Designing a minibinder against a pierisin-like protein

A loop tryptophan is the most distinctive residue of this site on a pierisin-like domain-containing protein from Streptomycetaceae. It lies in an acidic stretch, near a helix bearing two isoleucines and a tyrosine.

Target sequence: MAGGTSVLVHNSGGEGCTIPETVYRGDGRPPAEIRNAGGFRPQDPSSSRSLLDYASDIRNHSRFVGTSKSADIAAIYFGGREGYVYEITGAPGGIDVNEELGNQSPSPHEKEIAFDGGIPWEYVTRVWQKDEWGEVDFEYDEPIWERE

Starting binder sequence: KKKRSELKKFLVKKFYELLEKNNVKMYYKHDDDPDSDDVDLKEYKEYRELMAFFFDIMEYLLDKFEDVDDEEEAAEILEKKIKELIEKLRKKQ

Backbone model:
């Protein structure tokens, strides 16, 4: 089903509706900077790099903006030892990297959802600041910003 | 639940201390990472392998020690396994 009907009636399940509602991104930039930019923008919006090339090499600037289904992975592995974790809910156009690439996925442990063209700020729902070890206790640490 | 979160923080700290002690260069995905010209692919692959393994063993340790206050035992298991993997990755490879 390639039409919009499946999107309108399915939040999970059904053909073509594999994107989790909530994903997480670690990033060294503070929320004011991301908000002023309009959200998470791709490093190279005109890139012709494939998803596989993006996922395979940390050096590949691309159209994709990466997130993880796992908040812990986003905190510890993404965005450096300092910085922030962004909770992102309901953003359109996510691609499940492991499902798309199958056995070619180079880092399946990252549980990555890639967004072609970026993620608008309006889908960011909460932000935490990482501790000195790049970690967040999502149950006990208060977000430094939260959408009403 | 609070104990699981505290063990996680402890294991993450121990993991990074082990990487530093063994001179593993740390790389982070996304915009904070260095440009491609500055990345040593061999060192990057080493870091990637260790990070993947850490998430697997961290999940195992958090489950194994969920109700037991044995942070020292968890740290010993982590240290042993991480050192073994570092040696394997660096041995004549």
């Amino acid at each position: 089903m390639a039409g919009g009907t499946s999107v309108l009636v399915h939040n999970s399940g059904g053909e073509g509706c594999t994107i989790p509602e909530t994903v997480y991104r670690g990033d060294g930039r503070p929320p004011a900077e991301i908000r002023n930019a309009g959200g998470f923008r791709p490093q190279d919006p005109s890139s012709s790099r494939s998803l596989l090339d993006y996922a395979s090499d940390i050096r590949n600037h691309s159209r994709f903006v990466g997130t993880s289904k796992s908040a812990d992975i986003a905190a510890i592995y993404f965005g450096g030892r300092e910085g922030y974790v962004y909770e992102i809910t309901g953003a359109p156009g996510g691609i499940d990297v492991n499902e798309e690439l199958g056995n070619q996925s180079p880092s399946p442990h990252e549980k990555e959802i890639a967004f072609d063209g970026g993620i608008p700020w309006e889908y960011v729902t909460r932000v935490w600041q990482k501790d000195e070890w790049g970690e967040v206790d999502f149950e006990y640490d208060e977000p430094i910003w939260e959408r009403e | 639940k609070k104990k699981r979160s505290e063990l996680k923080k402890f294991l993450v700290k121990k993991f990074y201390e082990l990487l530093e002690k063994n001179n593993v260069k740390m790389y982070y995905k996304h915009d904070d990472d260095p440009d491609s010209d500055d990345v040593d692919l061999k060192e990057y692959k080493e870091y990637r392998e260790l990070m993947a393994f850490f998430f697997d063993i961290m999940e195992y340790l958090l489950d194994k020690f969920e109700d037991v206050d044995d942070e020292e035992e968890a740290a010993e298991i982590l240290e042993k396994k991480i050192k073994e993997l570092i040696e394997k990755l660096r041995k004549k490879q």

The 93-residue binder met the site with two helices and the loop between them. Every structure and binding effect here was computed, and only experiments could confirm them. Each variant made substitutions in the parent, meaning the best binder up to that point.

1. Y47->F removed the hydroxyl from a helix 2 tyrosine that rested against target Y77. The substitution was predicted to boost binding and was carried forward. F47 kept the contact, and binder Y28 now touched Y77 too. The ring was probably the useful part, and it may be easier to bury without a hydroxyl.

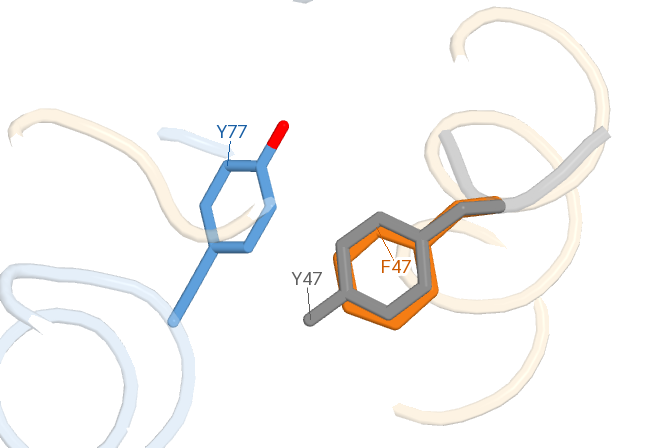
Y47->F beside target Y77, with the old side chain in gray, the new one in orange and the target in blue. In every panel, a dashed line is a polar contact in that particular model; some don't hold up in repeat predictions, and the text doesn't count them.

2. S5->N, F55->Y and E59->G came together. In helix 1, S5 had hydrogen-bonded to target D137; in helix 2, F55 had lain against target I73 and I76, while E59 had no stable partner. This variant underperformed badly in silico. N5 kept the bond, but Y55 lost I76, and binder V12 and Y16 also lost interactions there. A hydroxyl near the isoleucines or a helix-loosening glycine could have been responsible.

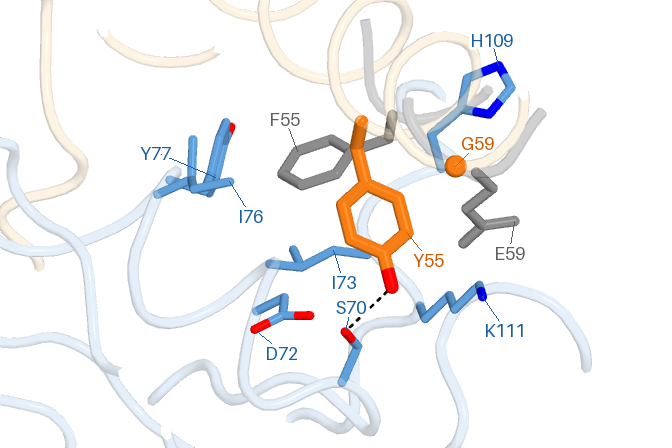
F55->Y and E59->G, with target residues including I73, I76 and Y77.

3. L41->F, Y44->F and F55->L changed helix 2 residues that had touched target R59, I58 and the I73/I76 pair, respectively. Predicted binding was essentially unchanged, so the parent stayed. F41 only grazed R59, but F44 and L55 kept their partners, and binder M58 reached I76. Leucine apparently supplied enough nonpolar surface at position 55, at least in this combination.

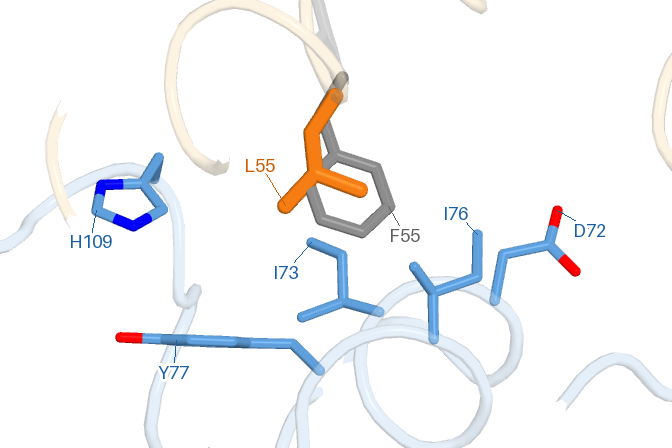
F55->L, with target D72, I73, I76, Y77 and H109.

4. V39->E in the loop accompanied F47->L, M58->Y and E59->L in helix 2. V39 had contacted target I58 and R59, F47 had met Y77, M58 had brushed I76, and E59 had no lasting contact. The set was predicted to diminish binding sharply. None of the new side chains held on to the target, suggesting that lost packing at positions 39 and 47 contributed.

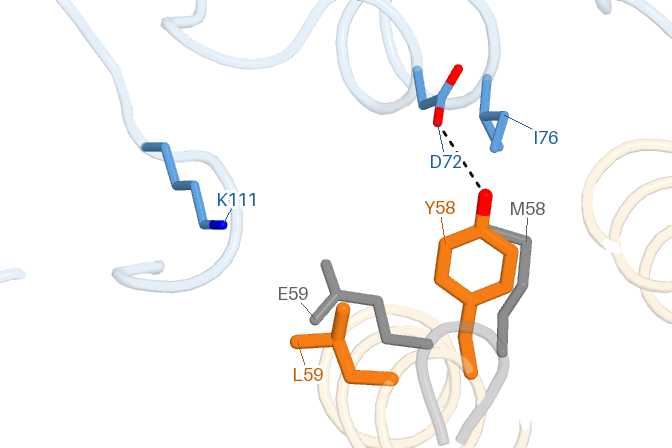
M58->Y and E59->L, with target D72, I76 and K111.

5. K2->R replaced a lysine at the start of helix 1 that had no persistent contact in this parent. The variant performed much like the parent in silico and was set aside. R2 settled against target Y140, and binder E17 against W133, but these contacts seemed to add little.

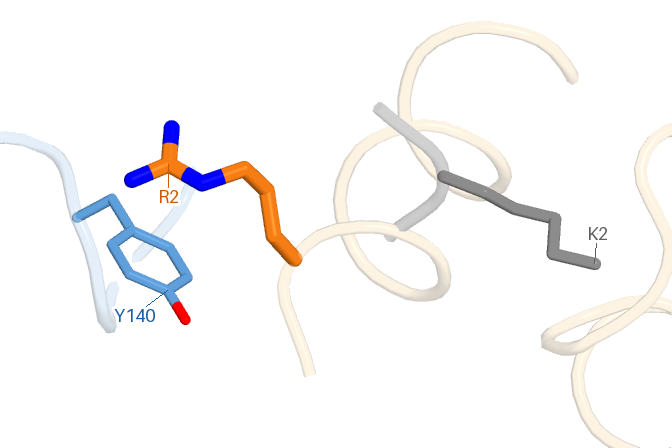
K2->R near target Y140, with the old binder superimposed on the new pose.

6. K21->E reversed the charge of a helix 1 residue that did not engage the target. Predicted binding hardly moved, and the lysine stayed. E21 found no partner either, which probably explains the indifference to charge.

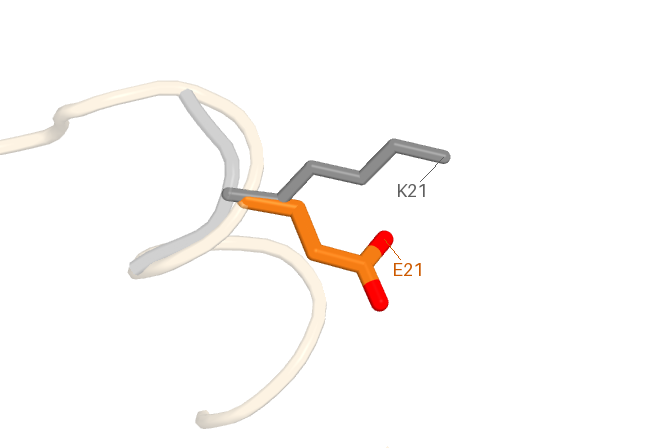
K21->E, with no target residue near enough to draw.

7. M26->E, Y28->H and S36->Y altered the loop. M26 had grazed target R81, Y28 had rested on Y77 and G80, and S36 had touched R59. This variant outperformed the parent in silico and replaced it. E26 formed a salt bridge with target R81, H28 kept the old packing and hydrogen-bonded to the I76 backbone, and Y36 met I58. Binder D31 also paired with target R25. Better polar complementarity plausibly helped, though no single substitution can take the credit.

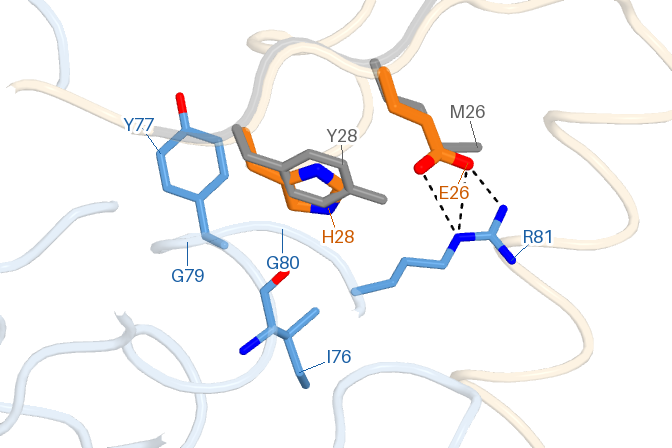
Y28->H and M26->E, with target I76, Y77, G79, G80 and R81.

8. D37->E in the loop joined L41->F, R48->M and F55->R in helix 2. D37 had hydrogen-bonded to target H61, L41 had touched R59, R48 had met H109, and F55 had covered D72, I73, I76 and Y77. Together they were predicted to diminish binding greatly. The first three positions kept glancing contacts at most, while R55 retained only Y77 and sat near target K111. Lost packing and repulsion between these positive charges were likely contributors.

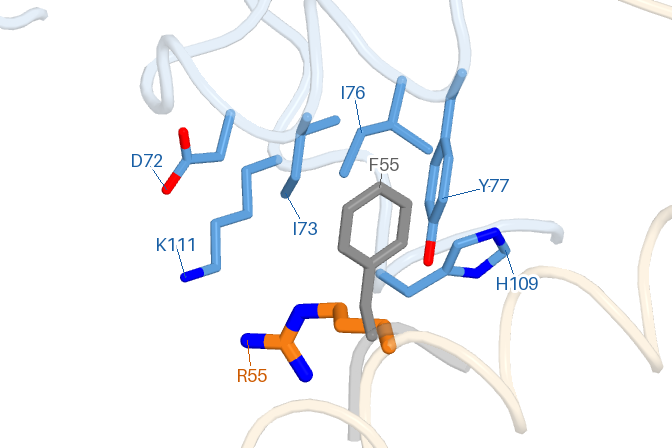
F55->R, with target residues including I73, I76, Y77 and K111.

9. H30->G removed a loop side chain from a residue that touched target G79 and hydrogen-bonded to the G80 backbone. The result was a near tie in silico, and the histidine was retained. G30 merely brushed target R25, so those contacts appeared dispensable.

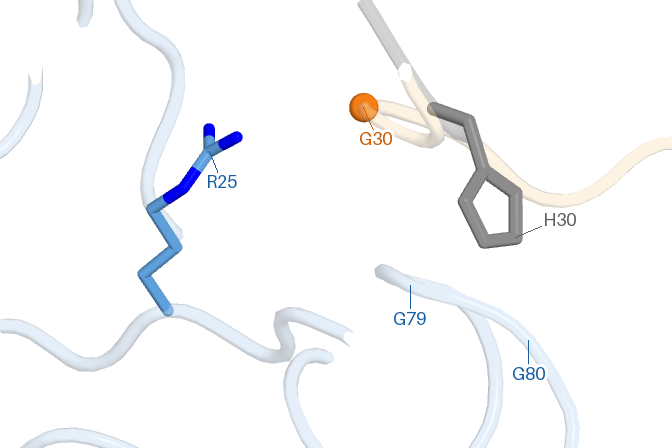
H30->G, with target R25, G79 and G80.

10. A52->G deleted a helix 2 methyl group lying against target H109. No real change in binding was predicted, and the parent stood. G52 scarcely reached H109, and binder R48 lost its contact there, suggesting that this patch contributed only modestly.

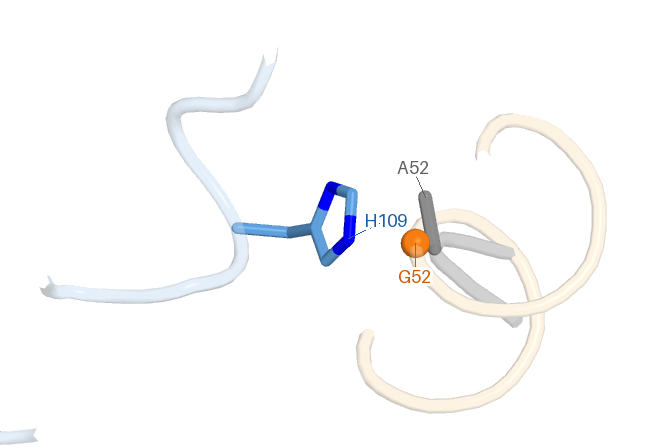
A52->G beside target H109.

11. E26->Q, D37->E and A52->L changed residues that had made a salt bridge to target R81, a hydrogen bond to H61 and a contact with H109, respectively. In silico, the variant underperformed by a wide margin. Both polar interactions disappeared; L52 still touched H109, but binder R48 no longer did. The cost may have come from the lost loop interactions, from leucine's bulk, or from both.

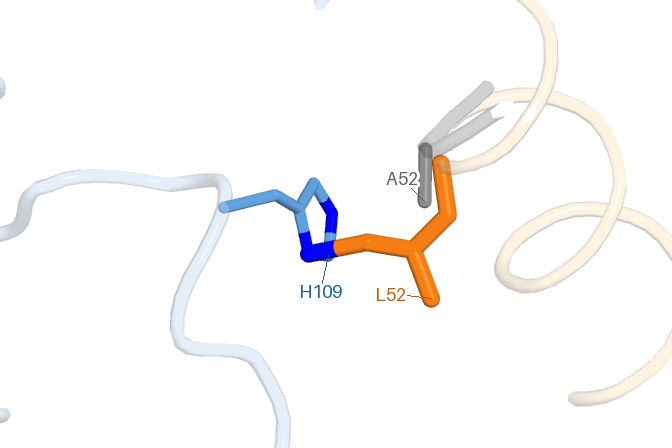
A52->L beside target H109.

12. K29->P replaced a well-connected loop lysine. It had formed salt bridges with target E110 and E112, contacted Y77, F78 and E110, and made backbone hydrogen bonds with Y77 and G79. Proline was predicted to boost binding and entered the parent. It gave up both salt bridges but kept the Y77 and F78 packing and the G79 bond, while binder H28 now bonded to the Y77 backbone. Proline's restricted backbone may have held the loop in a suitable shape, outweighing the lost charge pairs.

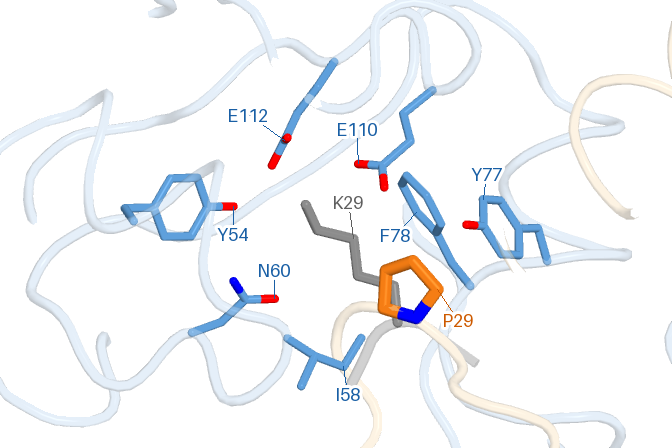
K29->P, with target residues including Y77, F78, E110 and E112.

13. K1->S, K2->R, Y16->W and D31->L were combined. At the N-terminus, K1 had grazed target Y140 and K2 had rested on it. Y16 in helix 1 had contacted target I76, R81 and W133 and bonded to the I76 backbone, while loop residue D31 had touched G79. The variant outperformed the parent in silico, and all four substitutions were kept. W16 preserved the packing and bonded to the W133 backbone instead. R2 and L31 used their own backbones to bond with target Y140 and Q43, respectively, while S1 stayed peripheral. The larger indole may have filled its site better, but its effect was not isolated.

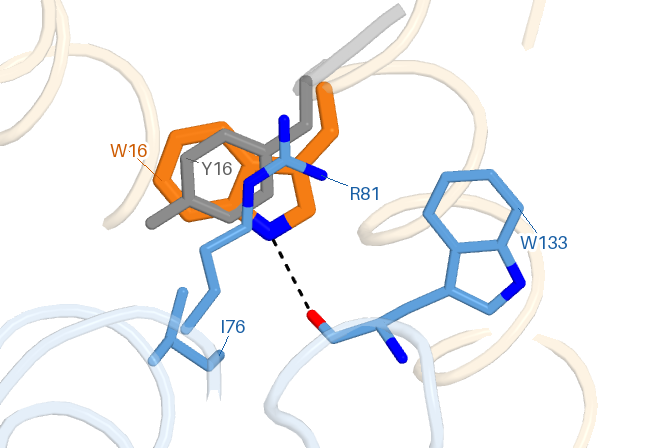
Y16->W, with target I76, R81 and W133.

14. F55->Y, this time alone, added a hydroxyl to the ring lying on target I73, I76 and Y77. It was predicted to diminish binding. Y55 gained a hydrogen bond to target S70 but kept only I73 of its former partners. That bond apparently could not repay the lost hydrophobic packing, consistent with variant 2.

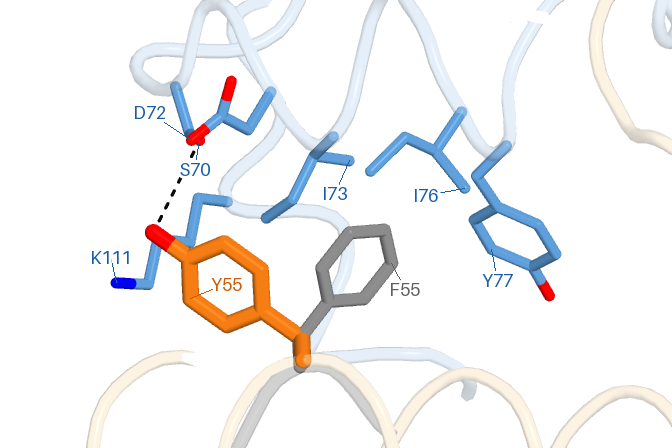
F55->Y, with target residues including S70, I73, I76 and Y77.

15. K42->S shortened a helix 2 residue with no regular target partner. Computed binding remained about level, and the parent was retained. S42 also stayed clear of the target, presumably why the substitution mattered so little.

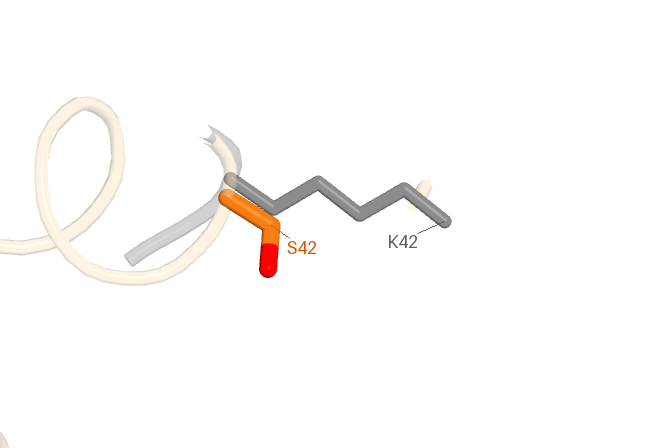
K42->S, with no target residue close enough to show.

The best design was variant 13, which far outperformed the starting binder in silico and had a confidently predicted interface. It carried K1->S, K2->R, Y16->W, M26->E, Y28->H, K29->P, D31->L, S36->Y and Y47->F.

Final binder sequence: SRKRSELKKFLVKKFWELLEKNNVKEYHPHLDDPDYDDVDLKEYKEFRELMAFFFDIMEYLLDKFEDVDDEEEAAEILEKKIKELIEKLRKKQ

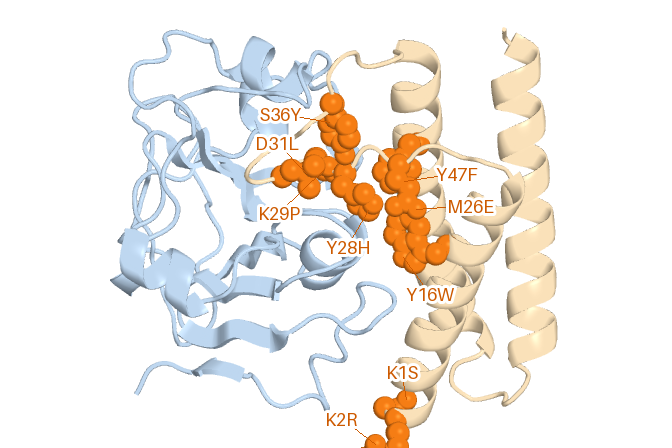
The final complex, with the target in pale blue, the binder in pale orange and the substituted side chains as orange spheres.

The predictions favored nonpolar cover for target I73, I76 and Y77, supplied by binder V12, F47, M51, F54, F55 and M58, with phenylalanine preferred to tyrosine at both 47 and 55. Helix 1 placed a large aromatic at 16 against target W133, and lysines at 8 and 9, never varied, against the target's acidic residues. In the binder loop, the predictions favored proline at 29 beside target Y77 and F78 and, as a group, H28, Y36 and a glutamate at 26 facing target R81. They argued against a polar side chain at binder position 55. Less certainly, since these came only in combinations, they also disfavored an acid at 39, glutamate at 37, leucine at 47 or 52, and loss of the charge at 26.